Minibinder designs against archaeal ribosomal protein eL19

The binder covered two regions of the target, archaeal large ribosomal subunit protein eL19. One lay toward the N-terminus, where helices and a short loop offered nonpolar side chains and exposed backbone. The other was a helical patch further along the chain, with aromatic and aliphatic residues among lysines and arginines.

Target sequence: MNLAYQRRVAARLLKCGLDRVWIDDRAEIQERIGEAVTRDDVRHLIVQKFIRKHQKKGISRGRARHRDAQRAKGRQRGHGSRRGHGKARTPKKEAWMTRIRALRDELRGLRETGTLTASQYRHYYRRAKGGMYNSRAHLRSHMQTDGIEVGK

Starting minibinder, 72 residues: GGGEEEKLEKRIKQIANQIVYSVLWDLFEEGKDFTEDSLLELVYKKIEEEVDEEFSPRAKEFAEEIVEDFMQ

The two are predicted to dock like this:
């Protein structure tokens, strides 16, 4: 399993050299690690102890040199589409707006009725904003699984 | 192998999509207007904040495609 990218990300988060990054060697865990892209993804793997910083053995001081090939300001996209006007009602745009509005309204309602504490509201709001829920019903299902009594 | 790189590419694209969605969530909640360029600026900033420099360039490429499609 090639986890070179994830190992480098973990080294940056753990503030250690690459040679001190320990990664769980179970195949299904390595597959999960290989899917990590955000700093939060890797941070969670560290909290779950699937990635760790092991102590130096006093052997060598391998100094990993890595190159940041980061030069990517994406090319400026010109004003490309003159169809934006006729596409103001594209199915994608309307679907995203409807979904955002529905989830936001549900969460606000649950906070105002006292069904969610401030901490719970913040938890679900963050996940909804991150695209974790597809609909009001999907959000409610997750809350019920978490043991929250959703009134309606 | 190649399958692992394909899975990673899919994940990067998923993260780019989630970041675009999150930025739109904030803009819609705040009632703010935007252009394709102003949306991309906000998205790039959030990618730099959330995605490691290892994956950030590829995530930005996907985000450009997603925003272009969204604005069509």
């Amino acid at each position: 399993m090639n986890l070179a990218y994830q190992r480098r990300v973990a080294a940056r988060l753990l503030k250690c050299g690459l040679d001190r990054v320990w990664i769980d060697d179970r195949a299904e865990i390595q597959e999960r690690i290989g899917e990590a892209v955000t700093r939060d993804d890797v941070r969670h793997l560290i909290v779950q102890k699937f990635i760790r910083k092991h102590q130096k053995k006093g052997i060598s001081r391998g100094r990993a040199r890595h190159r940041d090939a980061q030069r990517a300001k994406g090319r400026q996209r010109g004003h490309g589409s003159r169809r934006g006007h006729g596409k103001a009602r594209t199915p994608k745009k309307e679907a995203w707006m409807t979904r955002i509005r529905a989830l936001r309204d549900e969460l606000r309602g649950l906070r105002e009725t006292g069904t969610l504490t401030a901490s719970q509201y913040r938890h679900y709001y963050r996940r909804a904003k991150g695209g974790m829920y597809n609909s009001r019903a999907h959000l409610r299902s997750h809350m019920q699984t978490d043991g929250i009594e959703v009134g309606k | 192998g190649g399958g692992e790189e394909e899975k990673l590419e899919k994940r990067i694209k998923q993260i780019a999509n989630q970041i675009v969605y999150s930025v739109l969530w904030d803009l819609f909640e705040e009632g703010k207007d935007f252009t394709e360029d102003s949306l991309l600026e906000l998205v790039y900033k959030k990618i730099e904040e959330e995605v490691d420099e290892e994956f950030s360039p590829r995530a930005k490429e996907f985000a450009e495609e997603i925003v272009e499609d969204f604005m069509q």

All structures and binding outcomes here were computed, not measured. Each design was made from, and compared with, the best design so far, called the reference. The starting minibinder was the first reference.

1. The complex with the binder bearing Leu8Ala + Lys60Asn was predicted to be looser than with the reference. Leu8, in binder helix 1, had rested against target Tyr5, whereas alanine made no lasting contact. Position 60, in helix 3, had no stable partner before or after. The binder shifted, its Glu4 leaving target Met1 and Asn2 and its Lys7 losing a salt bridge to target Glu31. Shortening Leu8 may have loosened this end of the helix, but the mutations were not tested separately. Neither was kept.

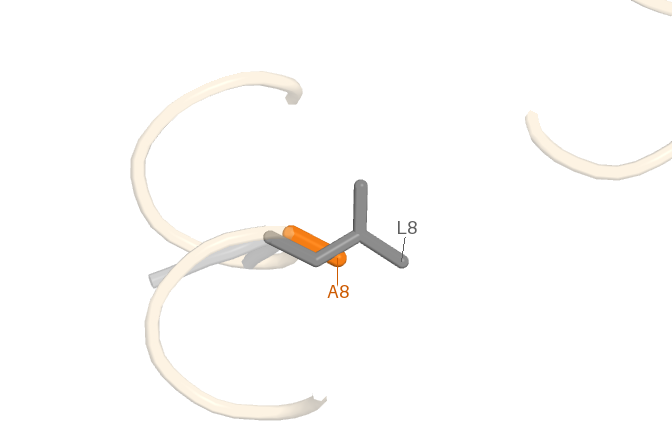
Leu8Ala, with the old binder laid onto the new pose, the old side chain gray and the new one orange; target residues, blue in close-ups, were too distant to be drawn. In every panel, a dashed line is a polar contact in that particular model; the text follows the consensus of the predictions, so the two can differ.

2. Of the reference and the Glu54Asp variant, neither was predicted to be the better binder. Glu54, in binder helix 3, had touched target Tyr5 and Arg8 and formed salt bridges with Arg8 and Arg12. The shorter aspartate engaged only Arg12. As the binder moved, helix 1 traded contacts with target Met1 and Glu31 for new ones with Tyr5 and Arg8, which may have balanced the losses. Glu54 stayed.

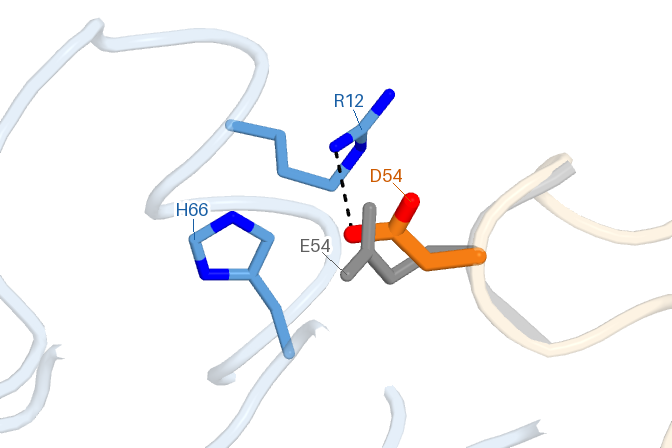
Glu54Asp with target Arg12 and His66, the old binder laid onto the new pose.

3. Glu54Leu on the binder took predicted binding down from the reference. Leucine still lay against target Tyr5 and Arg8 but could not pair with the charge of Arg8 or Arg12. Elsewhere, binder Tyr21 lost its hydrogen bond to target Arg99. Since aspartate had been tolerated, a negative charge beside these arginines seemed more important than side-chain length. The mutation was dropped.

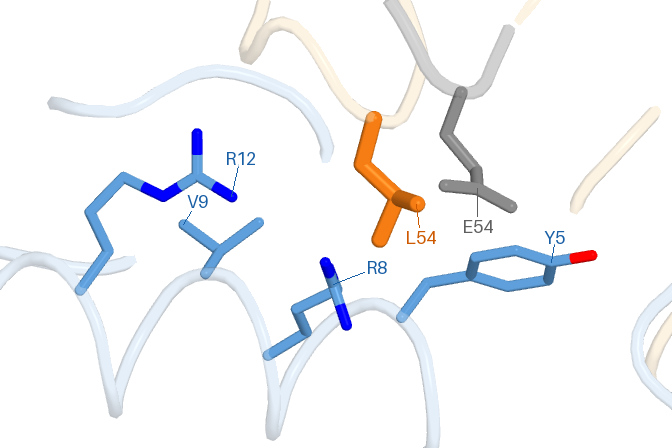
Glu54Leu with target Tyr5, Arg8, Val9 and Arg12.

4. With Leu24Met, the binder was expected to bind the target more avidly. Both side chains at this helix 1 position lay against target Trp96, but the pose changed. Binder Ser22 gained a backbone hydrogen bond with target Lys129, and the binder's loop reached target Lys93 through a salt bridge from Asp33 and a hydrogen bond from the Phe34 backbone. Binder Val20 left target Trp96, and binder Tyr21 left target Arg99. The flexible, unbranched methionine perhaps let the helix settle differently over the tryptophan. This design became the reference.

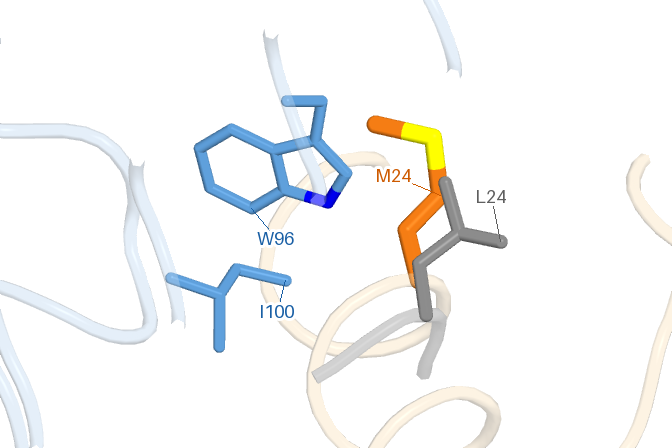
Leu24Met with target Trp96 and Ile100.

5. For predicted binding, Lys7Asp + Glu50Pro was strongly detrimental. Lys7, in binder helix 1, had paired with target Glu31; aspartate reversed the charge and touched target Asn2 instead. At the end of helix 2, Pro50 retained the backbone hydrogen bond with target Arg39 and added contact with Thr38. The pose shifted, separating binder Glu4 from target Met1 and binder Arg11 from target Glu35. The lost salt bridge, proline's restricted backbone or both could have been responsible. The reference was unchanged.

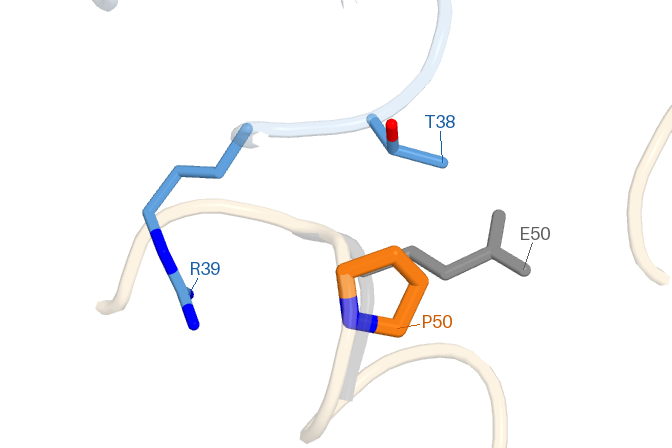
Glu50Pro with target Thr38 and Arg39, the old binder laid onto the new pose.

6. The binder bearing Glu4Arg + Asp52Ile was computed to form a tighter complex than the reference. Position 4, in helix 1, touched target Met1 before and after. In the loop between binder helices 2 and 3, Asp52 had contacted target Val9 and paired with Arg12. Isoleucine gave up that salt bridge, nestled against target Val9, Val37 and Thr38, and formed a backbone hydrogen bond with Val37. The binder shifted and shed some contacts, including that of its Leu8 with target Tyr5. A branched hydrophobic residue plausibly suited the valines better, although Arg4 may also have contributed. Both mutations were carried forward.

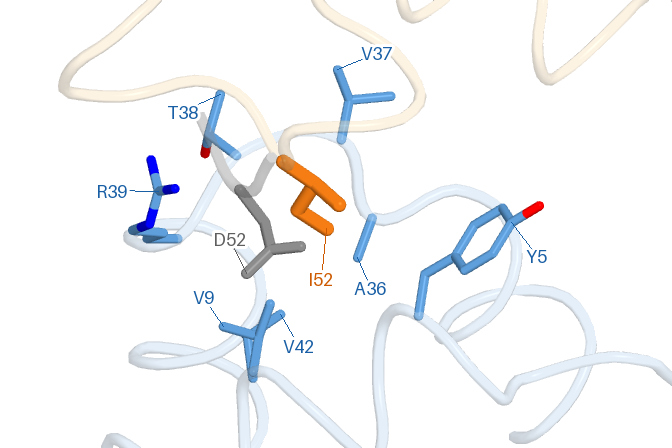
Asp52Ile with surrounding target residues, including Val9, Val37 and Thr38.

7. Between the reference and the Ile15Val + Tyr21Gln variant, the better predicted binder was the variant. Both mutations lay in binder helix 1. Val15 preserved isoleucine's contacts with target Val37 and Thr38. Tyr21 had leaned on target Trp96 and Gly131, while glutamine lay along Gly130 and Gly131. Binder Gln18 left target Gly130, and binder Glu29 gained a salt bridge to target Arg108. A slimmer polar side chain may have fitted the exposed backbone of the glycines better, but its effect could not be separated from that of Val15. The pair entered the reference.

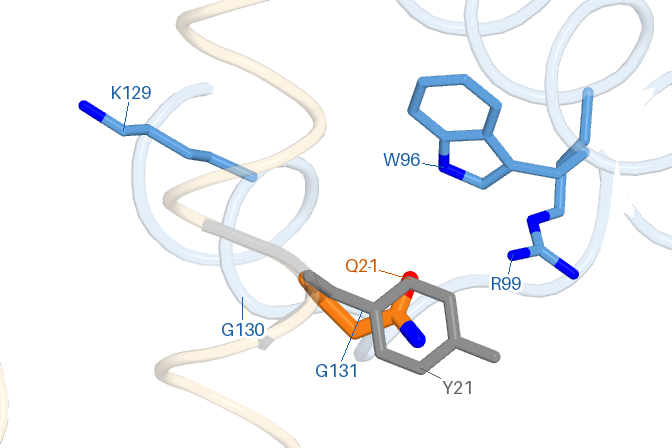
Tyr21Gln with target Trp96, Arg99, Lys129, Gly130 and Gly131.

8. Glu36Gln + Met71Phe on the binder left predicted binding about level with the reference. Position 36, in helix 2, went from having no stable partner to grazing target Arg82. Near the end of helix 3, Met71 had only brushed target Thr90, and phenylalanine settled against Gly86. The salt bridge from binder Lys7 to target Glu31 disappeared. The new peripheral contacts seemed either to add little or to be offset by that loss. Neither mutation was retained.

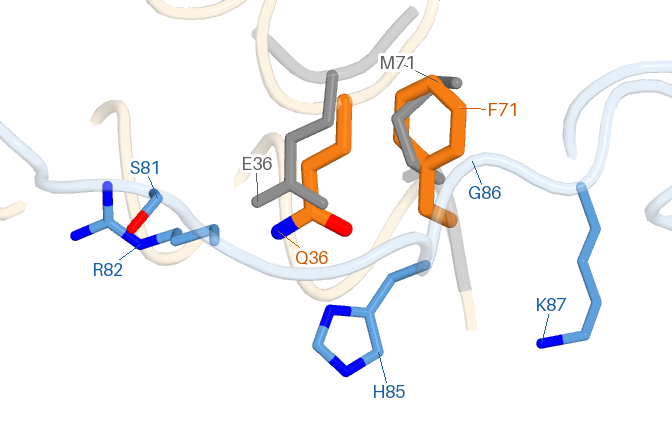
Met71Phe and Glu36Gln with target Ser81, Arg82, His85, Gly86 and Lys87.

9. With Gln21Tyr + Met24Leu, the binder was predicted to hold the target less avidly. Both helix 1 positions had returned to their starting residues. Tyrosine spread over target Trp96, Arg99, Ile100, Lys129 and Gly131 and hydrogen-bonded to Arg99, while Leu24 remained on Trp96. However, the pose shifted, and binder Asp33 and Phe34 lost the bonds to target Lys93 that had arrived with Met24. This agreed with design 4 in suggesting that methionine supported a more favorable pose, which the broader tyrosine contacts did not replace. Gln21 and Met24 stayed.

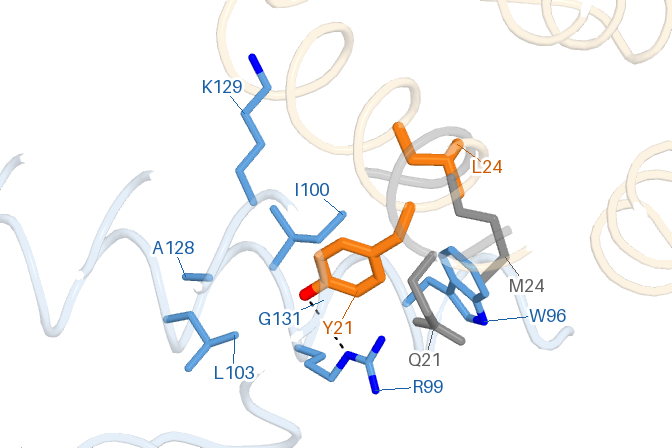
Gln21Tyr + Met24Leu with target residues including Trp96, Arg99, Ile100 and Lys129.

10. As far as modeled binding went, Phe28Tyr + Ile52Gly was detrimental. In binder helix 1, Tyr28 kept the ring contacts with target Trp96, Met97 and Ile100, reached Arg104, and hydrogen-bonded to Arg101. In the binder's loop, Gly52 retained the backbone bond to target Val37 but had no side chain to cover Val9, Val37 and Thr38. Binder Ile12, Glu29 and Glu48 also lost contacts. Uncovering that nonpolar patch seemed the likelier cause, though tyrosine was not tested alone. The design was set aside.

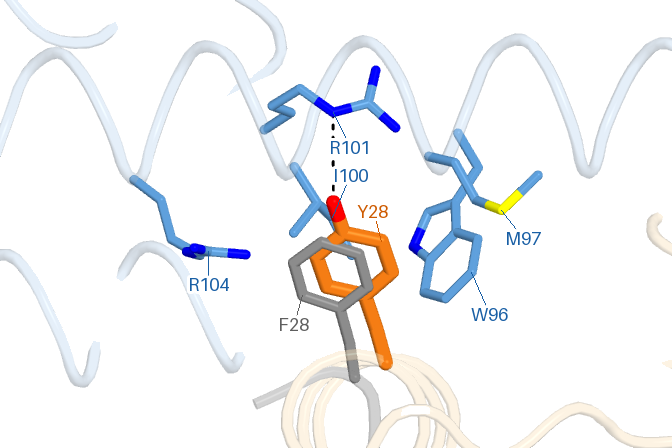
Phe28Tyr with target Trp96, Met97, Ile100, Arg101 and Arg104.

11. The complex carrying Arg11Tyr + Ile52Phe was modeled as looser than the reference complex. Arg11, in binder helix 1, had touched target Val37 and formed a salt bridge with Asp41; tyrosine kept both partners but replaced the charge pair with a hydrogen bond. Phe52 extended the loop's contacts to target Tyr5, Ala36 and Arg39, and binder Glu50 gained bonds to target Asp40 and Arg43. Meanwhile, binder Arg4, Lys7 and Val15 lost target Met1, Glu31 and Val37, respectively. The gains around the loop apparently failed to make up for the losses along helix 1. Neither mutation was kept.

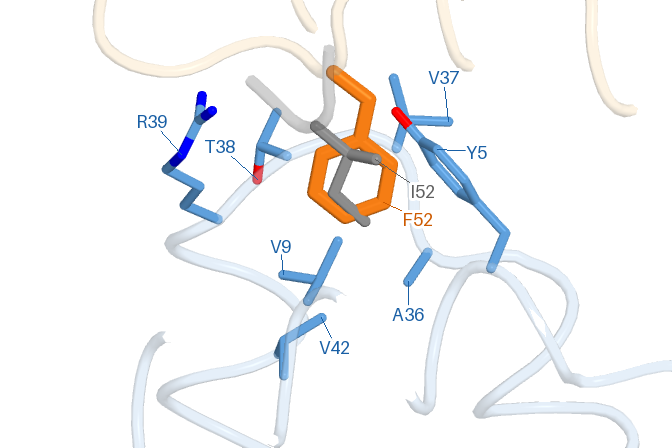
Ile52Phe with target residues including Tyr5, Val9, Val37 and Arg39.

12. Of the reference and the Leu8Ser + Val15Tyr variant, the reference was computed to bind better. In binder helix 1, Leu8 had only skimmed target Gly34 and Val37, and serine skimmed Gly34 alone. Tyr15 met the same target residues as valine, Val37 and Thr38, while binder Arg4 gained a salt bridge with target Glu31. These contacts did not explain the decline. Serine's lower helix propensity and tyrosine's bulk were both possible costs. The reference stood.

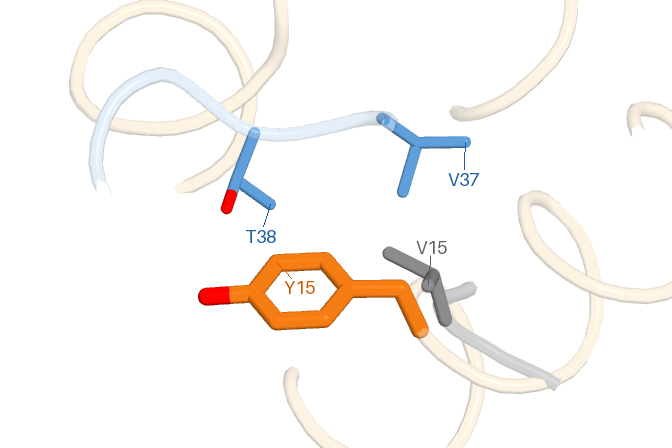
Val15Tyr with target Val37 and Thr38.

13. Phe28Ile on the binder lowered predicted binding relative to the reference. The helix 1 phenylalanine had spanned target Trp96, Met97, Ile100 and Arg101, whereas isoleucine reached only Trp96 and Met97. Binder Phe34 also came off target Trp96, and binder Gln21 off Gly130. New hydrogen bonds from binder Gln21 to target Trp96 and from binder Glu29 to target Tyr125 did not compensate. This single mutation suggested that the patch favored a broad aromatic ring over a smaller branched group. Phe28 was retained.

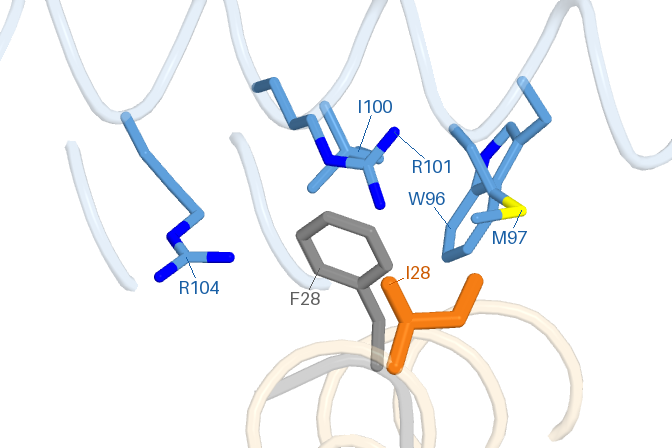
Phe28Ile with target Trp96, Met97, Ile100, Arg101 and Arg104.

14. With Glu36Leu, the binder was expected to bind much as before. Neither side chain at this helix 2 position made lasting contact with the target. Together with the glutamine in design 8, this suggested that position 36 lay too far outside the interface for its chemistry to matter much. Glu36 stayed.

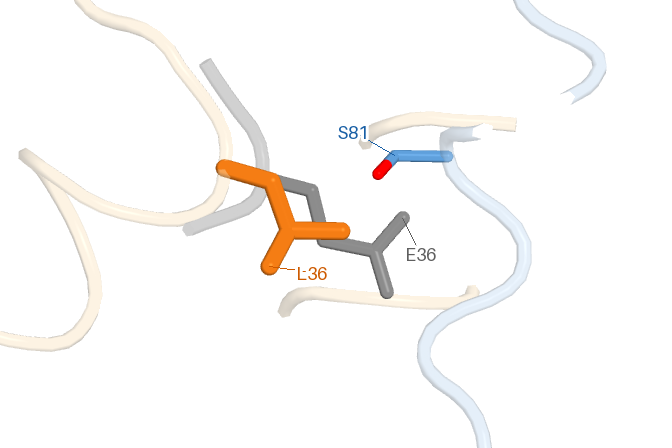
Glu36Leu with target Ser81.

15. In terms of predicted binding, Arg11Phe + Glu50Asp was detrimental. In binder helix 1, phenylalanine touched target Glu35 and gave up arginine's contact with Val37 and salt bridge with Asp41. In helix 2, Asp50 made the same backbone hydrogen bond with target Arg39 as glutamate had. As in design 11, losing the Arg11 charge pair was a plausible cause, although neither design isolated it. Both mutations were discarded.

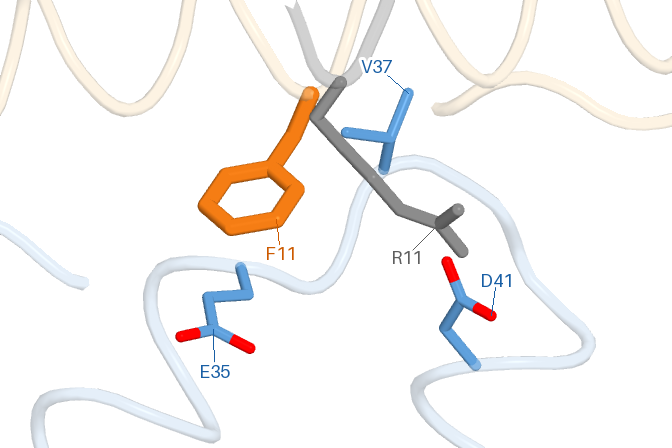
Arg11Phe with target Glu35, Val37 and Asp41.

16. The binder bearing Arg4Lys + Lys60Tyr was predicted to form a looser complex than the reference. Lys4, in helix 1, preserved both the positive charge and the contact with target Met1. In helix 3, Lys60 had brushed target Ala72 to Gly74, and tyrosine lay just as lightly along Gly74 to Arg77. Binder Phe34 lost its contact with target Trp96, but the mutated positions themselves offered no clear explanation. Neither mutation was carried forward.

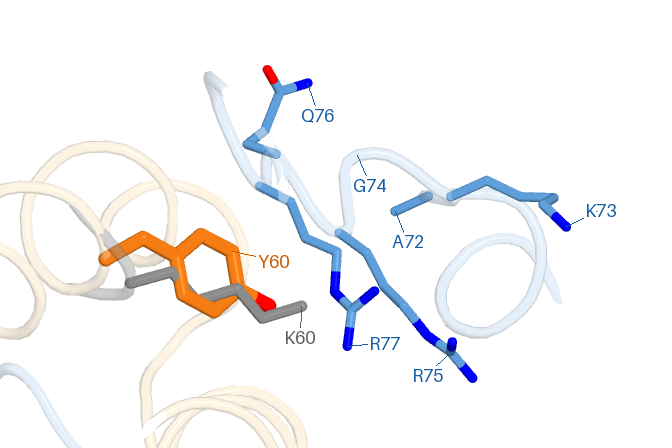
Lys60Tyr with target residues Ala72 through Arg77.

The best design overall was design 7, which carried Glu4Arg + Ile15Val + Tyr21Gln + Leu24Met + Asp52Ile. It was predicted to bind far better than the starting minibinder, and its interface was modeled with confidence.

Final sequence: GGGREEKLEKRIKQVANQIVQSVMWDLFEEGKDFTEDSLLELVYKKIEEEVIEEFSPRAKEFAEEIVEDFMQ

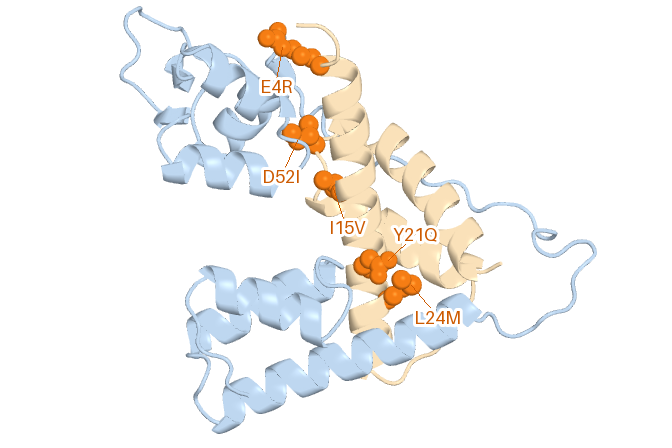
The whole final complex, with the target pale blue, the binder pale orange and the side chains that differ from the start as orange spheres.

On the target's helical patch around Trp96 and Ile100, the predictions favored a hydrophobic face on binder helix 1, with flexible methionine at 24 and aromatic phenylalanine at 28, each supported by a single mutation. Binder Trp25, Phe34 and Phe70 completed this surface but were never varied. Around it, binder Asp26, Glu29, Asp33 and Asp69 paired with target lysines and arginines. Glutamine at binder position 21, beside the target's glycines, was favored together with valine at 15.

On the N-terminal surface, the predictions favored medium-sized aliphatic residues against target Val37 and Thr38, namely binder Ile52 and Val15, with the binder's backbone from 48 to 52 hydrogen-bonded to target Arg39 and Val37. They also favored an acid at binder position 54, facing target Arg8 or Arg12, and the basic binder residues Arg4, Lys7 and Arg11, the latter two paired with target Glu31 and Asp41. Apart from position 54, these side-chain preferences rested on paired mutations and were less certain.

The predictions argued against removing the charge at binder position 54, replacing the ring at 28 with isoleucine, or returning to leucine at 24. Designs also fared worse when they included glycine or phenylalanine at 52, an aromatic residue at 11 or 15, a small residue at 8, Lys4 with Tyr60, or especially Asp7 with Pro50. Changes at peripheral positions 36 and 71 brought no predicted gain, and a larger side chain touching more of the target was no assurance of one.